The target is a bacterial STAS domain-containing protein.

Target sequence: MRAAMPEYYEIKIMGHLDLHWSDWFAGMKLTHLEGDETLLAGTLPDQAALHSLLERIRDLNLTLILVNCGSPSTQDADKNNKE

Starting antibody Fv, with heavy (HC) and light (LC) chains each numbered sequentially: VH: DVQLQESGPSLVKPSQTLSLTCSVTGDPRGLYHLSWIRKFPGNRLEYMGYVSLLGYPGYNPSLKSRISITRDTSKNQYYLDLNSVTTEDTATYYCANDDLDYWGQGTLVTVSA VL: DIVLTQSPATLSVTPGNSVSLSCRASQSVSNELHWYQQKSHESPRLLIKYASELLSGIPSRFSGSGSGTDFTLSINSVETEDFGMYFCQQEYQYPYTFGGGTKLEIK

Predicted complex (target, then binder):
Amino acid sequence: MRAAMPEYYEIKIMGHLDLHWSDWFAGMKLTHLEGDETLLAGTLPDQAALHSLLERIRDLNLTLILVNCGSPSTQDADKNNKE
Amino acid sequence: DVQLQESGPSLVKPSQTLSLTCSVTGDPRGLYHLSWIRKFPGNRLEYMGYVSLLGYPGYNPSLKSRISITRDTSKNQYYLDLNSVTTEDTATYYCANDDLDYWGQGTLVTVSA
Amino acid sequence: DIVLTQSPATLSVTPGNSVSLSCRASQSVSNELHWYQQKSHESPRLLIKYASELLSGIPSRFSGSGSGTDFTLSINSVETEDFGMYFCQQEYQYPYTFGGGTKLEIK
Repeated sequence: MRAAMPEYYEIKIMGHLDLHWSDWFAGMKLTHLEGDETLLAGTLPDQAALHSLLERIRDLNLTLILVNCGSPSTQDADKNNKE
Repeated sequence: DVQLQESGPSLVKPSQTLSLTCSVTGDPRGLYHLSWIRKFPGNRLEYMGYVSLLGYPGYNPSLKSRISITRDTSKNQYYLDLNSVTTEDTATYYCANDDLDYWGQGTLVTVSA
Repeated sequence: DIVLTQSPATLSVTPGNSVSLSCRASQSVSNELHWYQQKSHESPRLLIKYASELLSGIPSRFSGSGSGTDFTLSINSVETEDFGMYFCQQEYQYPYTFGGGTKLEIK
């Protein structure tokens, strides 16, 4: 197993989510998009956190459209990198 | 604190492309996407769109055929291009963070012959 | 698009008096309604998010209420620094939209 490192994710789902649900989705920033889609964006500490989040999406019967992971200047998003 | 600053020309001729830059300095924590908003004469505000850290844009459908919002990760800069402008595009243009609680100072762009 | 109608368009008040500003949405926006202040030559400043959540550093004389379609911004005992434009903004449905504004001015 390689060492866990925080990574920045952008996850898109079908459907409208109440923006107050951020804590339920690991503190991800929720943004309503055109086409009745919702974007979840933020830093997750490791792969276990990602899979936990995807499991919550599945448990709520939400349609997952895509998951993108990036390594650009995500260290600048320090709030989600702590802890 | 994050600081946002718009820059670009203050005068653009009709039919040309309006191009603006938003420079981000200071503490960028909590900036997951960058938004552009404009304020027309008469105090009407219009949300134009955003671009995410990974380069995914979302545009106001009213502008979809004319707008492009992009990001240069190496310079921590964000760009607005609005094509085929008319005098109706005269406005003060702002960039802002995703929560719309940090705004640039705004830049007035006038579209006239 | 969701239309936000603010009233009154202009509100003249003597400092020390209290005022209420109205924002009405063309359809329910749940509580995803935010309030901004914009003074002359300044950028908009977020005051209240989610209808009633006062941002850190905003004076407690500001408060917000409402849900669904009817929202109110209240300023208790208006101070001279409060004069300017006030806008509501909805985040419920893309594209986000703003109200036409209420100008708060000295009587």

All structures and binding effects described here are computed, and none has been measured.

Round 1 tests LC E53D, which leaves predicted binding about the same. In CDR-L2, the glutamate only grazes target H20, and the shorter aspartate makes no lasting contact. HC P28 picks up a contact with target T74. The edited side chain probably contributes little, and the starting design remains the template.

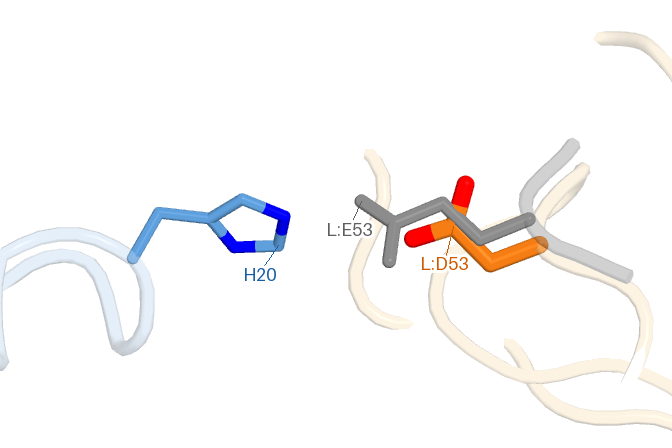
LC E53D beside target H20, with the old side chain in gray, the new one in orange and target residues in blue. Dashes in these pictures mark polar contacts in a single prediction; the discussion ignores those that don't recur across predictions.

In round 2, HC S52N is expected to reduce affinity sharply. The CDR-H2 serine hydrogen-bonds to E10, on a target strand, whereas the asparagine variant cannot be placed on the target with confidence. An amide may be a poor substitute for a hydroxyl held close to the backbone, though no reliable structure confirms this. The edit is dropped.

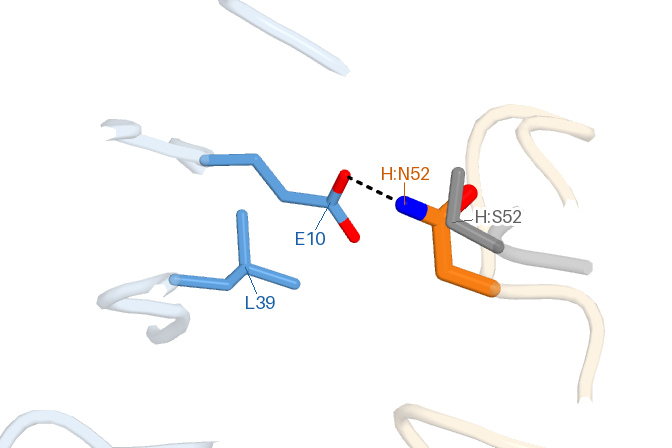
HC S52N with target E10 and L39.

LC N31D, in round 3, gives a better predicted binder. The CDR-L1 asparagine hydrogen-bonds to H20 in a target loop; aspartate keeps that bond and also rests against the histidine. A carboxylate is a strong hydrogen-bond acceptor, which may suit the imidazole better. Elsewhere, HC L54 reaches target C69 and HC R71 bonds to the backbone of target P72. This variant becomes the template.

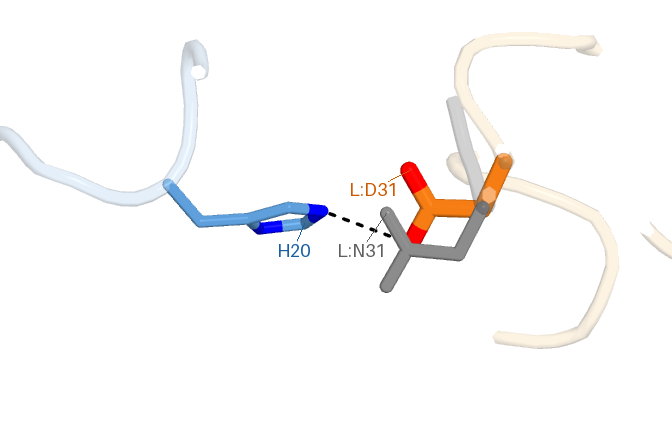
LC N31D with target H20.

Round 4 brings HC L53N, with no appreciable predicted gain or loss. The CDR-H2 leucine lies against target Y8 and P72, and its backbone bonds to target E10. Asparagine retains the Y8 and E10 contacts. The pose shifts, and hydrogen bonds are lost from HC R71 to target P72 and from the LC E91 and Y92 backbones to target H32. These appear dispensable or compensated. The template stands.

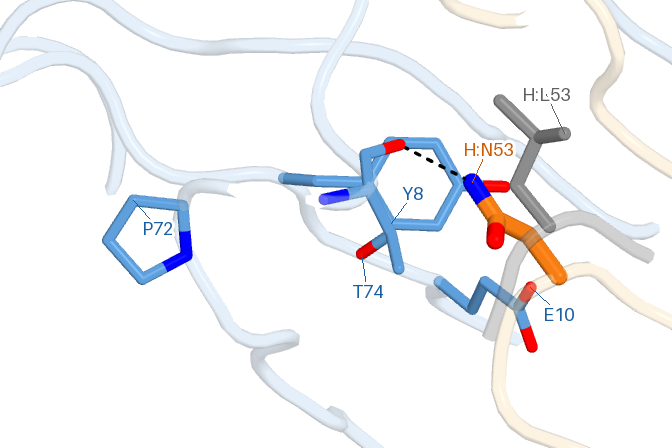
HC L53N with target Y8, E10, P72 and T74.

With LC Q93I in round 5, the design is about as likely to bind, by the model. The CDR-L3 glutamine brushes target H32, and isoleucine only skims target H16 and H32. HC Y56 gains contact with target L33 and HC K64 forms a salt bridge with target E34, without evident net benefit. The edit is not carried forward.

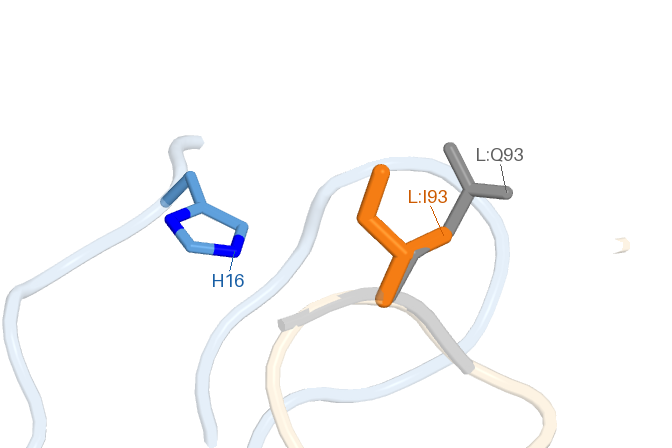
LC Q93I with target H16.

HC Y32H, the round 6 edit, is expected neither to help nor to hurt. The CDR-H1 tyrosine covers target strand residues Y8, K29, A41 and G42. Histidine keeps K29 and A41 and bonds to Y8 through its backbone, which may make up for the smaller ring. The template keeps tyrosine.

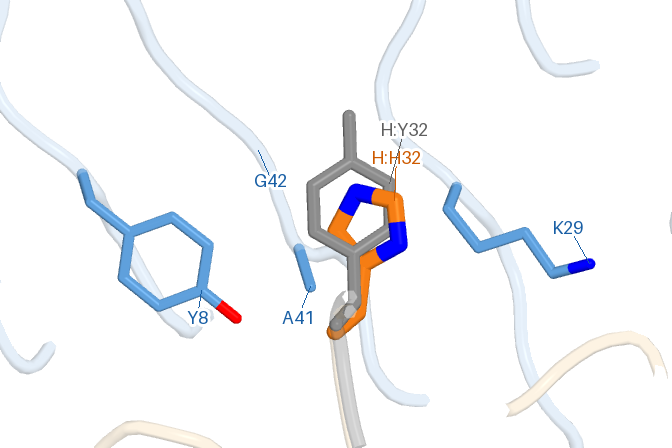
HC Y32H with target Y8, K29, A41 and G42.

Round 7 introduces LC Y92W, and predicted affinity holds steady. Both residues lie against target H16 and make backbone hydrogen bonds from CDR-L3 to target H16 and H32. Those bonds do not require a particular ring, and the larger indole finds no new partner. The template is unchanged.

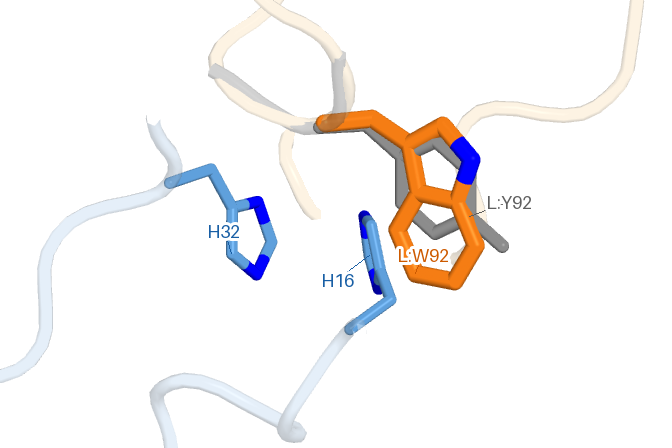
LC Y92W with target H16 and H32.

In round 8, HC L54P produces a large predicted loss. The CDR-H2 leucine nestles among target Y8, E10, N68, C69 and G70 and makes a backbone hydrogen bond to E10. No trustworthy complex emerges with proline. It lacks a backbone NH, restricts the loop and has less reach, so it plausibly disrupts both bonding and packing. The edit is discarded.

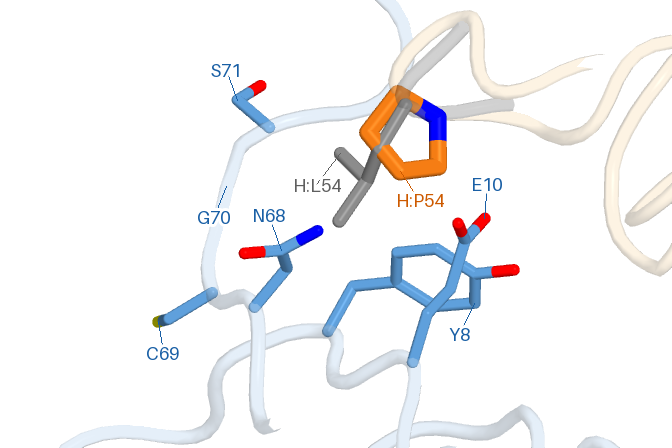
HC L54P, laid onto the template's pose, with target Y8, E10, N68, C69, G70 and S71.

LC Y94Q is expected to enhance affinity in round 9. Like the tyrosine it replaces in CDR-L3, glutamine lies against target L33 and E34. HC Y50 gains a hydrogen bond to target E34, while HC Y32 loses target Y8 and the LC E91 and Y92 backbones release target H32. A slimmer polar side chain may let its neighbors settle better against this strand, although the mixed changes leave the cause uncertain. The edit joins LC N31D in the template.

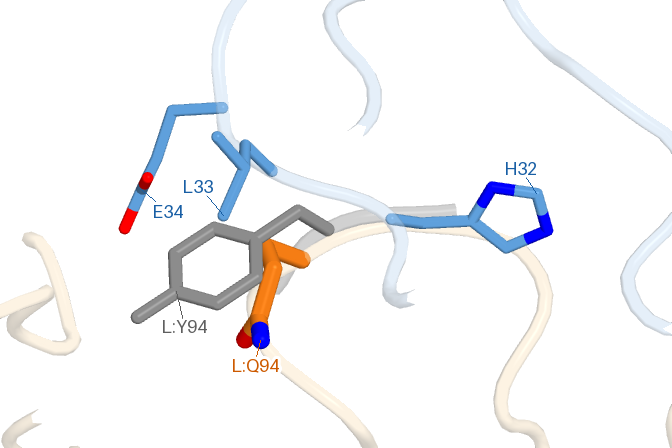
LC Y94Q with target H32, L33 and E34.

Round 10 tests LC E91G, a poorer predicted binder. The CDR-L3 glutamate leans on target L19, which glycine scarcely reaches. LC Y92 and Q93 gain contacts with target H32 and H16, respectively, and LC E32 no longer sits near the like charge of target D18. However, HC H33 and Y50 lose their packing on target T31 and L33. The side chain may therefore help seat both chains, and the template retains it.

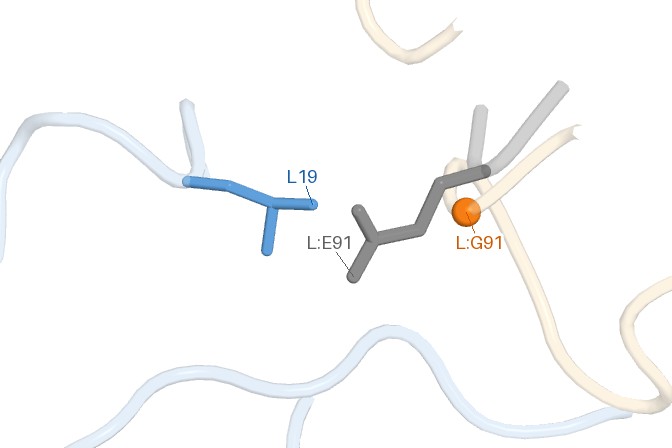
LC E91G with target L19.

HC D98N, in round 11, makes the design far less likely to bind, by the model. The CDR-H3 aspartate forms a salt bridge with target K29, which the neutral asparagine hardly contacts. LC E91 pairs with that lysine instead, but HC Y50 loses target L33 and E34, HC L53 loses its bond to target E10, and LC D31 comes near the like-charged target D18. Since the two side chains are similar in size, the missing charge is the likely cause. The edit is rejected.

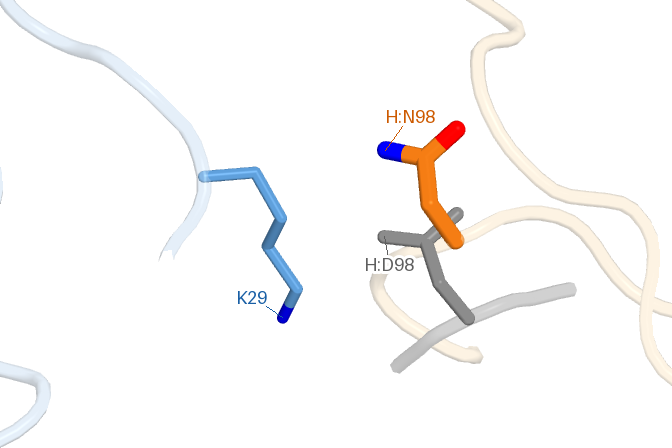
HC D98N with target K29.

Round 12 yields a predicted gain with HC S52T. Threonine preserves the serine's hydrogen bond to target E10 and adds packing against it. HC Y32 regains target Y8, while HC R71 leaves target P72. Taken with the asparagine result, this suggests that the site favors a short hydroxyl-bearing side chain and has room for a methyl group. The edit enters the template alongside LC N31D and Y94Q.

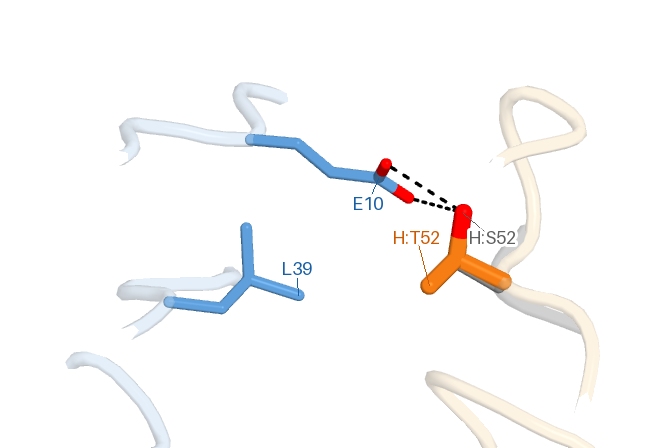
HC S52T with target E10 and L39.

In round 13, HC Y32K is expected to hurt binding. Lysine touches the same target residues as tyrosine, namely Y8, K29, A41 and G42, but HC D98 now merely rests against target K29 without a salt bridge. The added positive charge may repel K29 or compete for the aspartate. Histidine, being mostly neutral, would largely avoid this, consistent with round 6. Tyrosine stays.

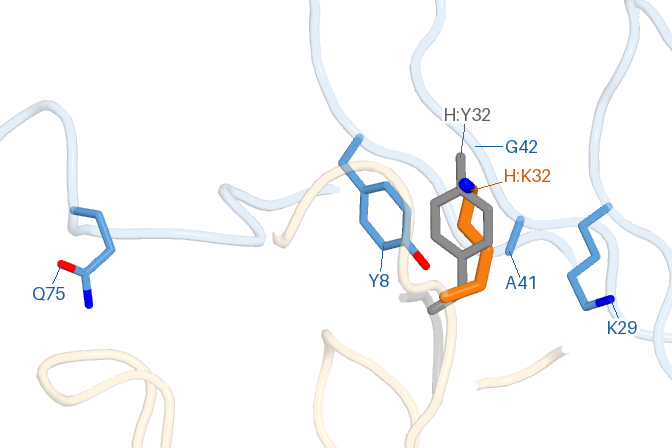
HC Y32K with target Y8, K29, A41, G42 and Q75.

HC L100G gives a poorer predicted binder in round 14. Neither residue makes sustained contact with the target from this CDR-H3 position. Nevertheless, LC E91 loses target L19, and a hydrogen bond to the target H32 backbone now comes from LC Y96 instead of LC Q94. The leucine may support the neighboring loops from within the antibody. The template is kept.

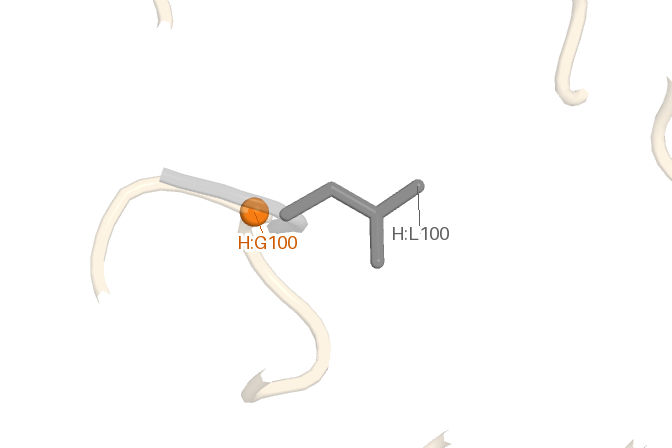
HC L100G, with no target residue close enough to be drawn.

Round 15 applies LC Q93I to the current template, where it is expected to reduce affinity greatly. Glutamine has no stable target contact, whereas isoleucine presses against target H16, H32 and L33, and the pose shifts. HC H33 and Y50 lose target T31 and L33, and LC D1 approaches the like-charged target E34. New bonds from HC D98 and LC E91 to target K29 apparently do not compensate. The same edit was neutral in round 5, so its effect seems to depend on LC Y94Q, HC S52T or both. It is set aside.

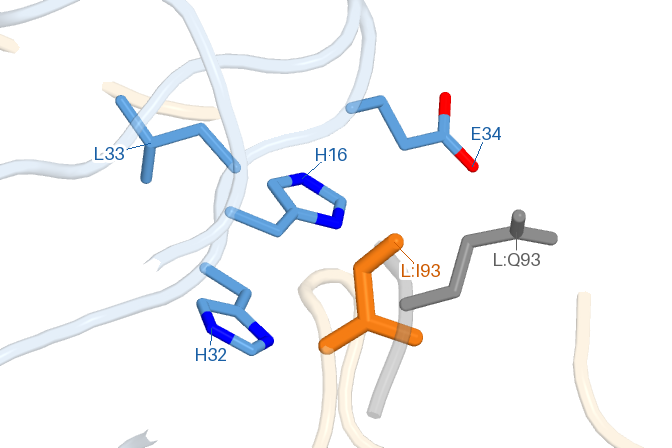
LC Q93I with target H16, H32, L33 and E34.

For HC Y56E in round 16, the result is a predicted loss. The CDR-H2 tyrosine lightly touches target E10 and K12, and glutamate forms a salt bridge with K12. The contacts alone do not explain the outcome; the cost of desolvating a carboxylate near target E10 may outweigh the new pair. The template keeps tyrosine.

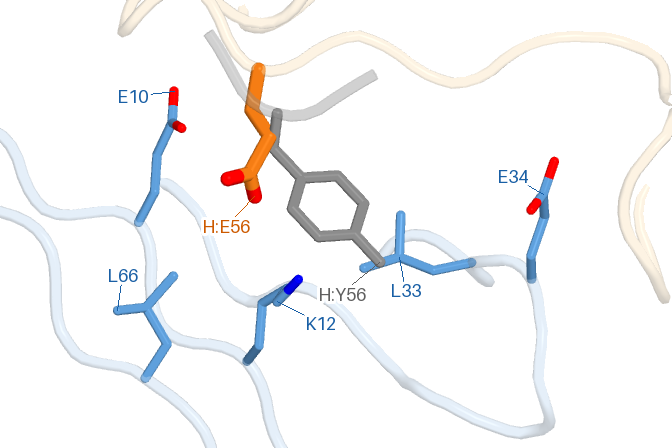
HC Y56E with target E10, K12, L33, E34 and L66.

LC L55I, in round 17, makes no real difference to predicted binding. Neither side chain engages the target steadily from this CDR-L2 position, and the exchange preserves size and hydrophobicity. The template is again unchanged.

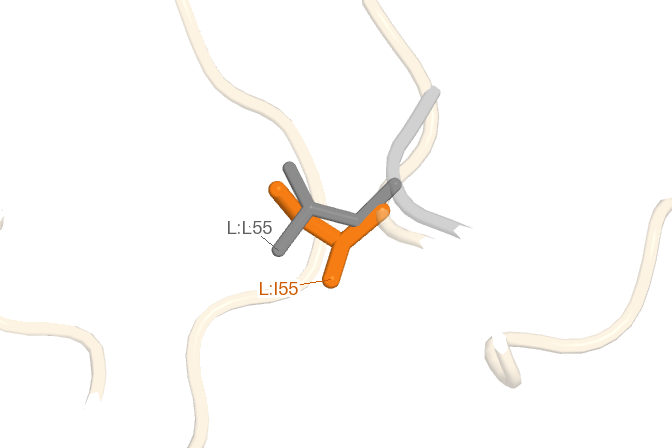
LC L55I, with no target residue near enough to be shown.

The best design is the round 12 template, carrying HC S52T + LC N31D + LC Y94Q. It is a far better predicted binder than the starting antibody, and its interface is modelled with confidence.

Final sequence: VH: DVQLQESGPSLVKPSQTLSLTCSVTGDPRGLYHLSWIRKFPGNRLEYMGYVTLLGYPGYNPSLKSRISITRDTSKNQYYLDLNSVTTEDTATYYCANDDLDYWGQGTLVTVSA VL: DIVLTQSPATLSVTPGNSVSLSCRASQSVSDELHWYQQKSHESPRLLIKYASELLSGIPSRFSGSGSGTDFTLSINSVETEDFGMYFCQQEYQQPYTFGGGTKLEIK

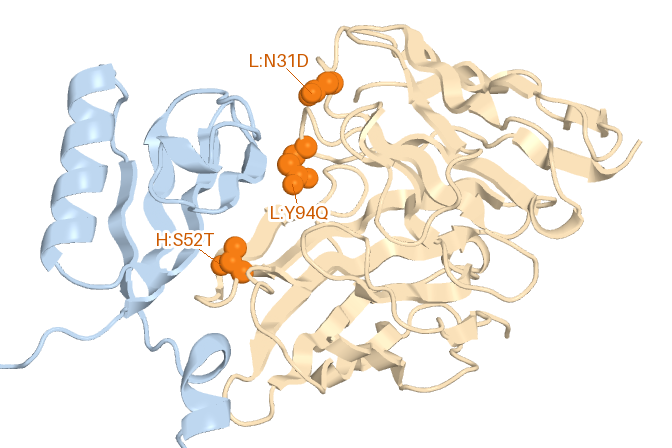
The final complex, with the target in pale blue, the binder in pale orange and side chains that differ from the start as orange spheres.

On the target's strands, the predictions favor a binder that meets K29 with negative charge and E10 with hydrogen bonds. HC D98 and D99 both form salt bridges to K29, and the charge at HC 98 appears especially important. E10 is best served by threonine at HC 52, together with the backbones of HC 53 and 54, with HC L54 also packing against target Y8 and N68 to G70. A ring at HC 32, tyrosine or histidine, suits the patch around target K29 and A41. HC H33 and Y50 cover target T31 and L33, and several poorer predicted binders lose these contacts.

For the light chain, the predictions favor aspartate at LC 31 against target H20, a side chain at LC 91 that reaches target L19, and either tyrosine or tryptophan at LC 92 against target H16. Glutamine is preferred to tyrosine at LC 94, where in the final design it lies along target L33 and E34 and bonds to the target H32 backbone.

The predictions disfavor asparagine at HC 52 or 98, proline at HC 54, lysine at HC 32, glutamate at HC 56, glycine at LC 91 or HC 100, and isoleucine at LC 93 in the final background. Against this target, a new contact or salt bridge is not by itself expected to help, particularly when it displaces those already holding the two chains in place.